Engineer: The target is an XRE family transcriptional regulator from Actinomycetes, possibly only one domain of it. Proteins of this family typically bind DNA through a helix-turn-helix. The binder is a 69-residue minibinder.
Target sequence: MSDTETLARLARNIRAQRTRRQWTLDALAARAGLSKGVVVAVEQGRGNPNLATLIRISDALGVSLTALLEGGEEPAVRVTDRTSLLWEGPSGGTGRLLDGTDSPTPVELWHWRLEPGERHDSEPHAAGTRELLHVYTGELTLTVGGQEVVVPSGASARMTADEPHAYANAGRVAAEFVGVVVPPSS
Starting binder sequence: MFVRIFRRRGKVPLKKVKYKEYSDKNGFKIFIDPDNNIIYLKKDDYVYVFQSDNALELLKSYYEFLKEQ

Folding the sequences together gives this model.
Amino acid sequence: MSDTETLARLARNIRAQRTRRQWTLDALAARAGLSKGVVVAVEQGRGNPNLATLIRISDALGVSLTALLEGGEEPAVRVTDRTSLLWEGPSGGTGRLLDGTDSPTPVELWHWRLEPGERHDSEPHAAGTRELLHVYTGELTLTVGGQEVVVPSGASARMTADEPHAYANAGRVAAEFVGVVVPPSS
Amino acid sequence: MFVRIFRRRGKVPLKKVKYKEYSDKNGFKIFIDPDNNIIYLKKDDYVYVFQSDNALELLKSYYEFLKEQ
Repeated sequence: MSDTETLARLARNIRAQRTRRQWTLDALAARAGLSKGVVVAVEQGRGNPNLATLIRISDALGVSLTALLEGGEEPAVRVTDRTSLLWEGPSGGTGRLLDGTDSPTPVELWHWRLEPGERHDSEPHAAGTRELLHVYTGELTLTVGGQEVVVPSGASARMTADEPHAYANAGRVAAEFVGVVVPPSS
Repeated sequence: MFVRIFRRRGKVPLKKVKYKEYSDKNGFKIFIDPDNNIIYLKKDDYVYVFQSDNALELLKSYYEFLKEQ
């Protein structure tokens, strides 16, 4: 498959998605934050669009970039049984990215296990990011800015995540919890 | 116009990533650094890295790789 064939494929699929929604080229450009000329060129199979341009178009259309490359309709339900282990604690704790929405600003689902004495320090996320947490086992100590709060088993917490924050287990049993990272409203 | 493709153990440099996809039935999570034309496909302990000066060549190689999995 050549570059020309790849661009032609994207062009056809972008046009199909736009016309299904009964959007004008101006409407797509406005939603994507792009000039009309850029969108027109891409839909005509012309130019050399960068990844950021294609991502903006896919995000405006509400489809993943990979789905835009494939064409057709995305399934309503997608099941995954594989996770990404993105943090390991010194005593065997884990932070796993389970799933998320396909977006420049995804909602993310995480599973955490902290062994006694373990701590995960997180850098601030983008402004306006929040987290929702639910603790299944043990106790979770949350630190956000200078505030420290204990969340017991069976309890939930909602926190700002655009400040330095940490998860810690100061208890004597493993702490198991899930978290949802929620991006700012656009 | 070249697409550099390699596999390594290690982490995705998440601070530079500005797009993620969680839509992979083959167990990959997809992370994209659009400013540097890099796509990371993470599965288990390793990462496939796709890099090119040309976005269309990059996407072609990425799509063909996914289809063959």
What does the site look like?

Analyst: It is a mixed surface. The target's first helix offers Asp3, Thr6 and Leu7. Later helices supply a greasy patch of Leu51, Ile55, Leu65 and Leu69, edged by polar Ser64 and Thr66. Strands and loops add Arg82, Leu97, Pro106 and Glu108. The binder covers this with strand 2, around Tyr19 to Glu21, and with helix 1, from about Ala55 to Tyr63. Everything here, structures and verdicts alike, is a model's computed view of the interface; none of it is a laboratory measurement.

Engineer: Trial 1 puts aspartate in place of Lys20, in strand 2. Is that substitution tolerated without loss of affinity?

Analyst: No, affinity is predicted to be lost, so the starting design remains the best so far. Lys20 forms a salt bridge with the target's Glu108, lies against Pro106 and pairs backbone to backbone with Ser103. Asp20 keeps no steady contact, and the pose shifts, costing neighbouring Tyr19 its packing on Ile55 and Pro104. A likely reason is charge: aspartate is negative, like Glu108.

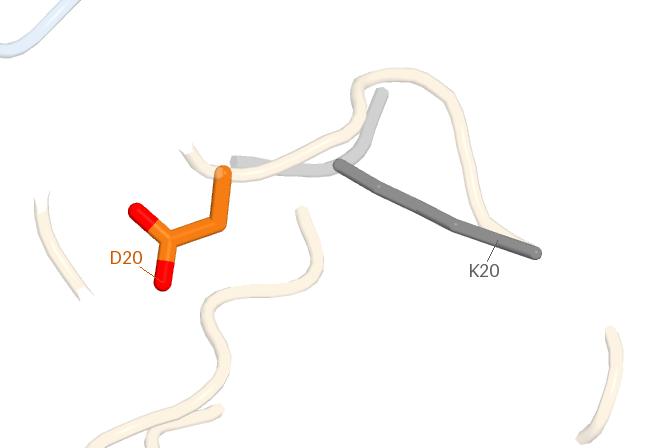
Close-up of aspartate in place of Lys20, with the old side chain gray, the new one orange and the old binder laid onto the new pose; no target residue, which would be blue, is close enough to be drawn. Only one of the repeated predictions is pictured each time, with dashes for its possible hydrogen bonds; the text goes by what most predictions agree on, which may be fewer bonds.

Engineer: Trial 2 puts asparagine in place of Tyr19, next door in strand 2. Were the binder to carry it, how would it fare against the best design so far?

Analyst: Likely worse, by the prediction, and it is not carried forward. Tyr19 packs on the target's Ile55, Leu65, Ser103 and Pro104, and its side chain hydrogen-bonds to the backbone of Leu65. Asn19 holds none of this, and the pose shifts. Asparagine is probably too small and polar to replace an aromatic ring on a greasy patch.

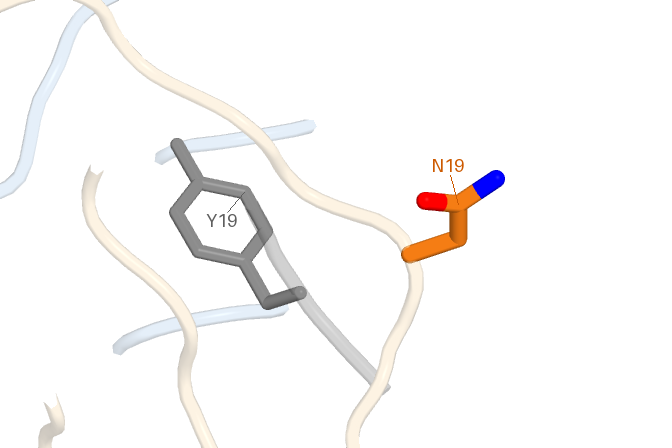
Close-up of asparagine in place of Tyr19, with the old binder laid onto the new pose; no target residue is close enough to be drawn.

Engineer: Trial 3 combines histidine in place of Glu21 (strand 2), tyrosine in place of Lys43 (strand 4) and lysine in place of Tyr62 (helix 1). Is this variant better, worse or the same for binding the target?

Analyst: Worse, and by a wide margin in the prediction; the best design so far stands. Before the change, Glu21 hydrogen-bonds to Thr66 and to the backbone of Leu65 and Thr66, Tyr62 hydrogen-bonds to Thr66, and Lys43 sits near the like-charged Arg82. The model settles on no reliable pose for the variant, so its new contacts can't be read. Losing polar links to Thr66 may contribute, but three changes came together and none can be singled out.

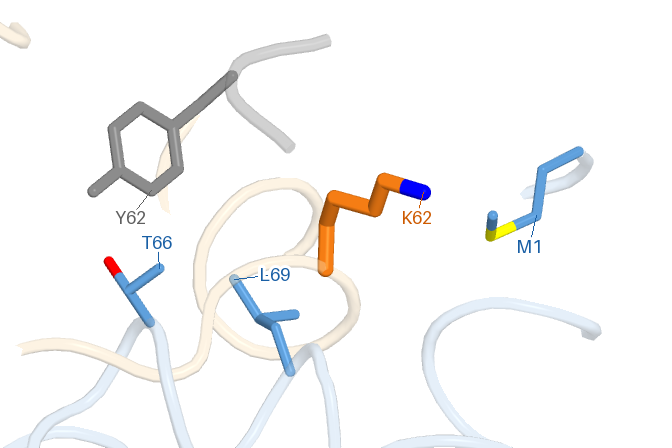
Close-up of lysine in place of Tyr62, with the variant laid onto the earlier design's pose, near the target's Met1, Thr66 and Leu69.

Engineer: Trial 4 puts proline in place of Lys18, at the start of strand 2. Describe the predicted binding consequence.

Analyst: None. The variant is modelled as about equal, and the best design so far is kept. Lys18 only grazes the target's Pro104, and Pro18 touches nothing steadily. With so little contact at stake, a neutral result is unsurprising. Nearby, Lys20 pairs backbone to backbone with Pro104, and Ile32 gains packing on Leu65.

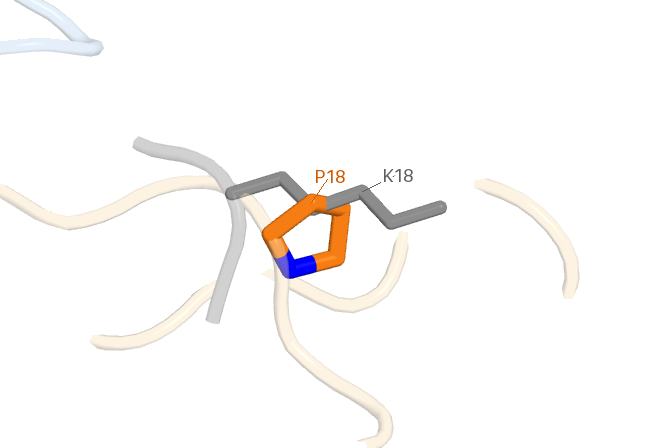
Close-up of proline in place of Lys18; no target residue is close enough to be drawn.

Engineer: Trial 5 brings glutamine in place of Tyr22 (the loop after strand 2), tyrosine in place of Leu59 and histidine in place of Leu66 (both helix 1). Does this compromise recognition of the target?

Analyst: Yes, recognition is predicted to be badly compromised, and the set is dropped. Tyr22 packs on several target residues, including Leu97 and Pro106, and hydrogen-bonds to Glu108. Leu59 sits against Leu51 and Leu69, while Leu66 makes only slight contact with Thr66. No trustworthy pose emerges for the variant. Swapping Tyr22's ring for a polar chain plausibly hurts, though the trial can't separate it from the other two.

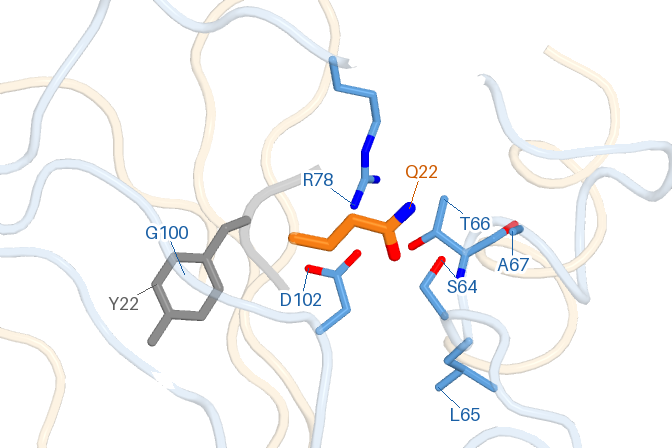
Close-up of glutamine in place of Tyr22, with the variant laid onto the earlier design's pose, near target residues including Ser64, Leu65, Thr66, Arg78 and Asp102.

Engineer: Trial 6 has glutamate in place of Lys18, phenylalanine in place of Tyr19 (both strand 2) and tyrosine in place of Phe31 (strand 3). Does it weaken binding?

Analyst: Yes, it does in the prediction, and the best design so far is unchanged. Phe19 keeps its packing on the target's Ile55 but loses Leu65, Ser103 and Pro104. Phenylalanine has no hydroxyl, so the hydrogen bond to the backbone of Leu65 goes too, which may be part of the cost. Residues 18 and 31 make little contact before and no steady contact after. The pose also shifts, so the blame remains shared.

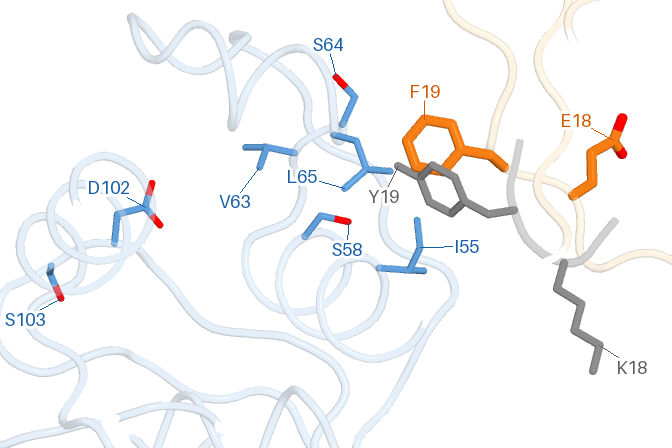
Close-up of phenylalanine in place of Tyr19 and glutamate in place of Lys18, near target residues including Ile55, Ser64, Leu65 and Ser103.

Engineer: Trial 7 puts phenylalanine in place of Ile5, in strand 1. Is it tolerated without loss of affinity?

Analyst: Yes, and affinity is even predicted to improve, so this becomes the best design so far. Neither Ile5 nor Phe5 has a steady contact with the target. The contacts therefore don't explain the gain.

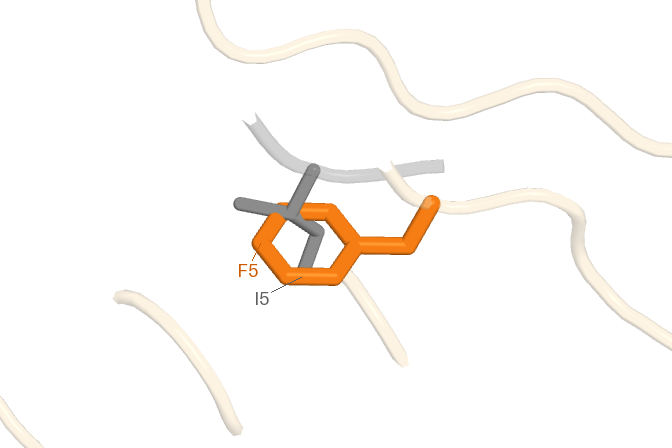
Close-up of phenylalanine in place of Ile5; no target residue is close enough to be drawn.

Engineer: Trial 8 builds on that with isoleucine in place of Leu56, arginine in place of Lys60 and serine in place of Tyr62, all in helix 1. How would the binder fare with these?

Analyst: Likely better than the best design so far, and all three are carried forward. Ile56 keeps the packing on the target's Asp3 and Leu7 and adds Thr6. Arg60 gives up a hydrogen bond to the backbone of Met1 but gains a salt bridge with Asp3. Ser62 loses Tyr62's contacts with Thr66 and Leu69. The new charge pairing with Asp3 is a reasonable explanation, though the three substitutions are not tested apart.

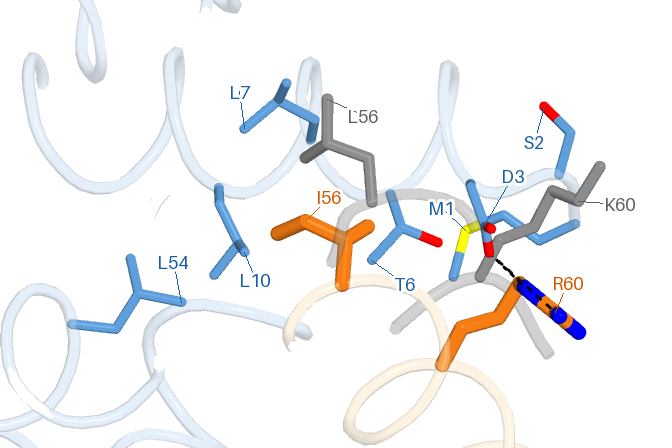
Close-up of isoleucine in place of Leu56 and arginine in place of Lys60, near target residues including Ser2, Asp3, Thr6 and Leu7.

Engineer: Trial 9 returns to strand 2, with proline in place of Lys20. Is the variant better, worse or the same?

Analyst: Worse, and far worse by the prediction; the best design so far stays. Pro20 loses the salt bridge with the target's Glu108 and the packing on Pro106. Tyr19 beside it loses its contacts with Leu65 and Pro104. Proline carries no charge to offer Glu108, which probably matters here, as it may have with aspartate.

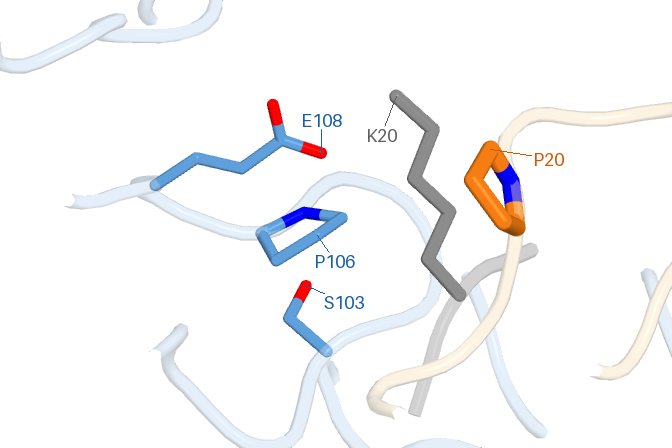
Close-up of proline in place of Lys20, near the target's Ser103, Pro106 and Glu108.

Engineer: Trial 10 groups alanine in place of Glu21 (strand 2), arginine in place of Lys29 and valine in place of Ile32 (both strand 3), and proline in place of Glu64 (helix 1). A verdict on the predicted consequence?

Analyst: Decline, and a large one, so nothing is carried forward. Glu21 hydrogen-bonds to the target's Ser64 and Thr66, Lys29 to the backbone of Arg82, and Glu64 to the backbone of Met1. Ile32 has only light contact with the greasy patch. The variant has no dependable pose. Alanine can't make Glu21's side-chain hydrogen bonds, a possible factor among four.

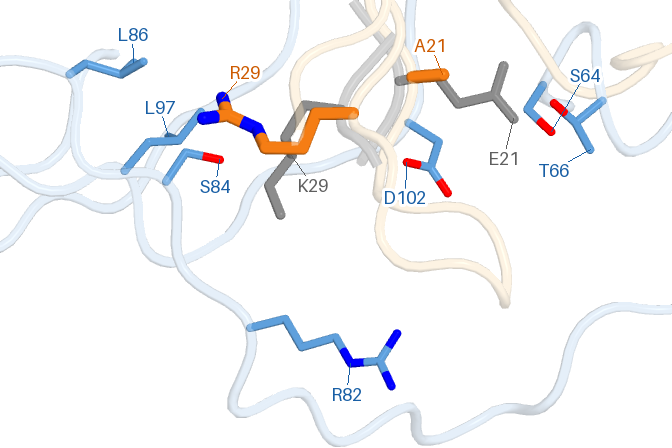
Close-up of alanine in place of Glu21 and arginine in place of Lys29, with the variant laid onto the earlier design's pose, near target residues including Ser64, Thr66, Arg82 and Ser84.

Engineer: Trial 11 has serine in place of Lys11 (a loop), aspartate in place of Glu21 (strand 2), and arginine in place of Ile56 and glutamine in place of Leu58 (both helix 1). Does it compromise recognition?

Analyst: Yes, severely, according to the prediction, and the best design so far holds. Ile56 packs on the target's Asp3, Thr6 and Leu7, and Glu21 holds Ser64 and Thr66. Lys11 has no steady contact, and Leu58 just brushes Leu51. The model can't place the variant with confidence. A bulky charged arginine may suit Ile56's snug spot poorly, but the grouping leaves that unproven.

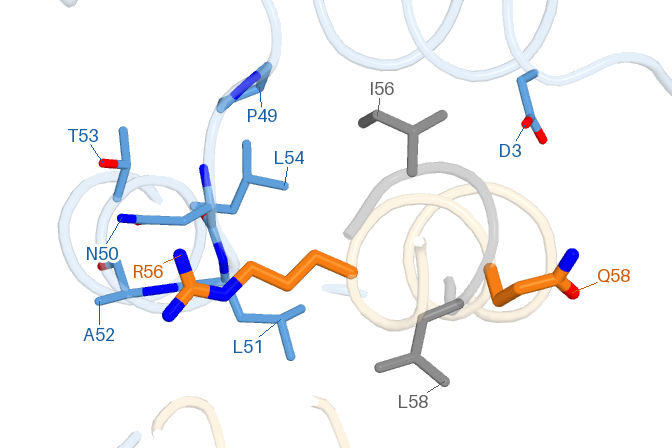
Close-up of arginine in place of Ile56 and glutamine in place of Leu58, with the variant laid onto the earlier design's pose, near target residues including Asp3, Pro49, Asn50 and Leu51.

Engineer: Trial 12 puts tyrosine in place of Phe6, in strand 1. Does that weaken binding?

Analyst: No, predicted binding looks about the same, and the best design so far is retained. Neither side chain makes steady contact with the target, which fits a neutral result.

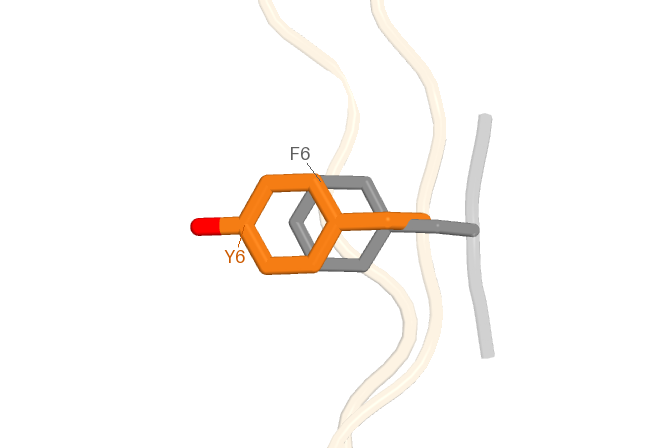
Close-up of tyrosine in place of Phe6; no target residue is close enough to be drawn.

Engineer: Trial 13 joins histidine in place of Lys15 (a loop), arginine in place of Lys20 (strand 2), histidine in place of Asn54 (a loop) and arginine in place of Tyr63 (helix 1). Is the set tolerated?

Analyst: No, a large loss of affinity is predicted, and the set is discarded. Tyr63 packs on the target's Leu69 and Glu70, Lys20 pairs with Glu108, and Lys15 and Asn54 make only light contacts. No reliable pose results. Arginine keeps the positive charge at position 20, so losing Tyr63's ring may matter more, but this trial can't settle it.

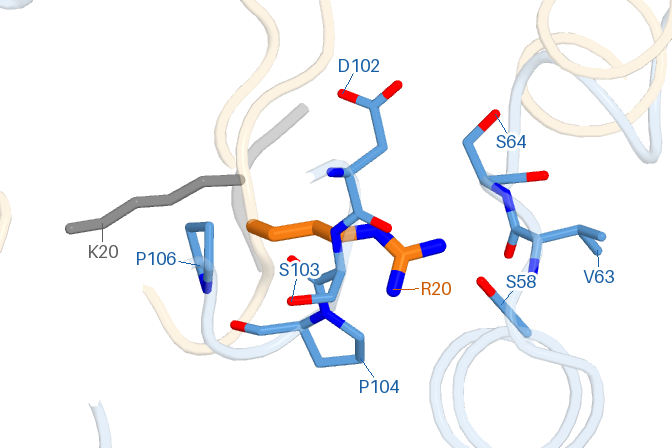
Close-up of arginine in place of Lys20, with the variant laid onto the earlier design's pose, near target residues including Ser64, Ser103, Pro104 and Pro106.

Engineer: Trial 14 has histidine in place of Met1 (a loop), tyrosine in place of Arg8 (strand 1), lysine in place of Asp24 (a loop) and serine in place of Glu57 (helix 1). How would this binder fare?

Analyst: Likely better than the best design so far, and all four are carried forward. Glu57 lies close to the target's Asp3, another acid; Ser57 hydrogen-bonds to it instead. Removing that like charge may help. His1 only skims Asp3, and positions 8 and 24 have no steady contact before or after. Asn54 also gains a hydrogen bond to Asn48, so the credit can't be assigned to one change.

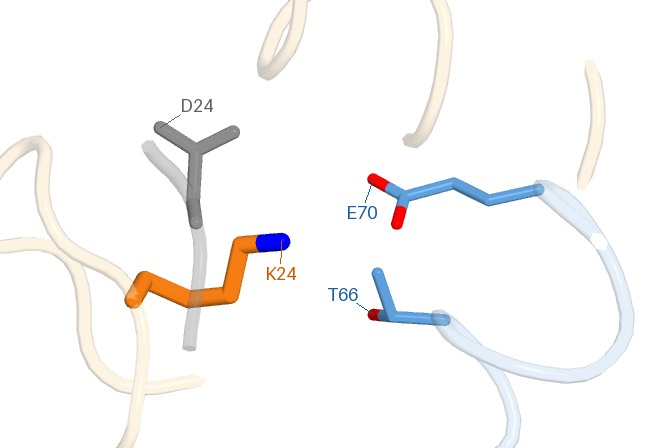
Close-up of lysine in place of Asp24, near the target's Thr66 and Glu70.

Engineer: Trial 15 puts methionine in place of Glu21 (strand 2), glutamate in place of Asp44 (a loop) and leucine in place of Ile56 (helix 1). Better, worse or the same?

Analyst: Worse, again far worse in the prediction, so it is not kept. The binder takes a different pose, and none of the three new residues holds a steady contact. Glu21's hydrogen bonds to the target's Ser64 and Thr66 disappear, as does Ile56's packing. Methionine can't replace those bonds with its side chain, a plausible part of the loss. Leucine at 56 already serves in the starting design, so it seems a less likely culprit alone.

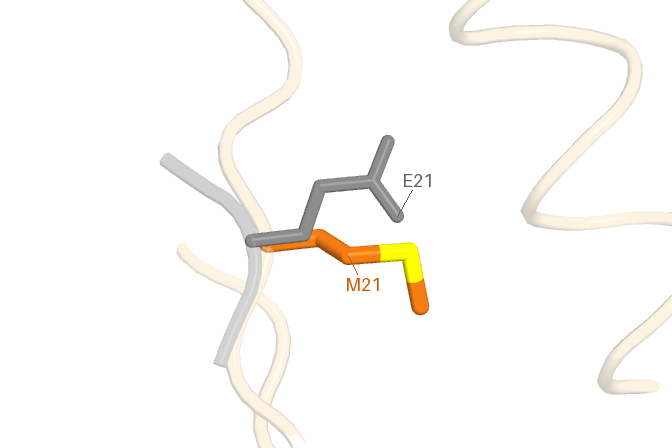
Close-up of methionine in place of Glu21, with the old binder laid onto the new pose; no target residue is close enough to be drawn.

Engineer: Which design finishes as the overall best?

Analyst: The one from trial 14, which also carries the substitutions of trials 7 and 8. It is predicted to be far better than the starting design.
Final binder sequence: HFVRFFRYRGKVPLKKVKYKEYSKKNGFKIFIDPDNNIIYLKKDDYVYVFQSDNAISLLRSSYEFLKEQ

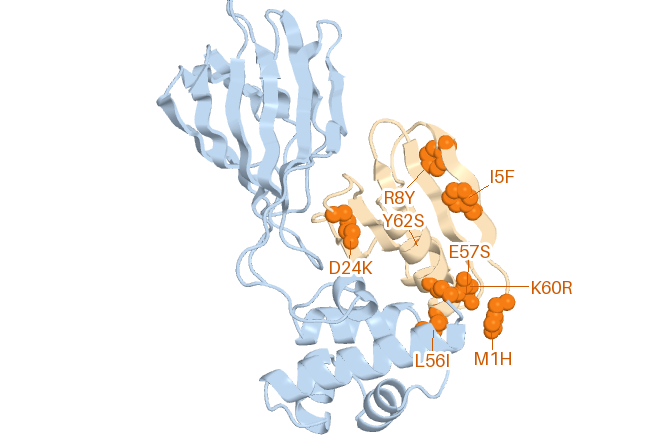
The whole final complex, with the target pale blue, the binder pale orange and the side chains that differ from the start shown as orange spheres.

Engineer: So what does this target want from a binder?

Analyst: The predictions favor a greasy core with matched polar edges. At position 19, they favor tyrosine, whose ring meets Ile55 and Leu65 and whose hydroxyl reaches the backbone of Leu65; asparagine alone fares worse, and phenylalanine does so in company. Ile32, Pro34 and Leu59 cover the same patch around Leu51. At position 56, a compact greasy residue suits Asp3, Thr6 and Leu7.

Around those contacts, charge matters. Arginine at 60 can pair with Asp3, and serine at 57 avoids placing an acid beside it, though both arrive in groups. Glutamate at 21 serves Ser64 and Thr66; histidine, alanine, aspartate and methionine all appear in failing sets, never alone. Lysine at 20 is worth keeping, since aspartate and proline each fail there alone, although its link to Glu108 is absent from the final predicted interface. Tyr63 looks useful against Leu69 and Glu70, but its only replacement is tested in a group.

What to avoid, then, is an acid facing Asp3 or Glu108, a small polar residue on the greasy patch, and proline at position 20. Proline at 18 and tyrosine at 6 look neutral, so position matters as much as residue type. Phenylalanine at 5 helps for reasons the contacts don't reveal.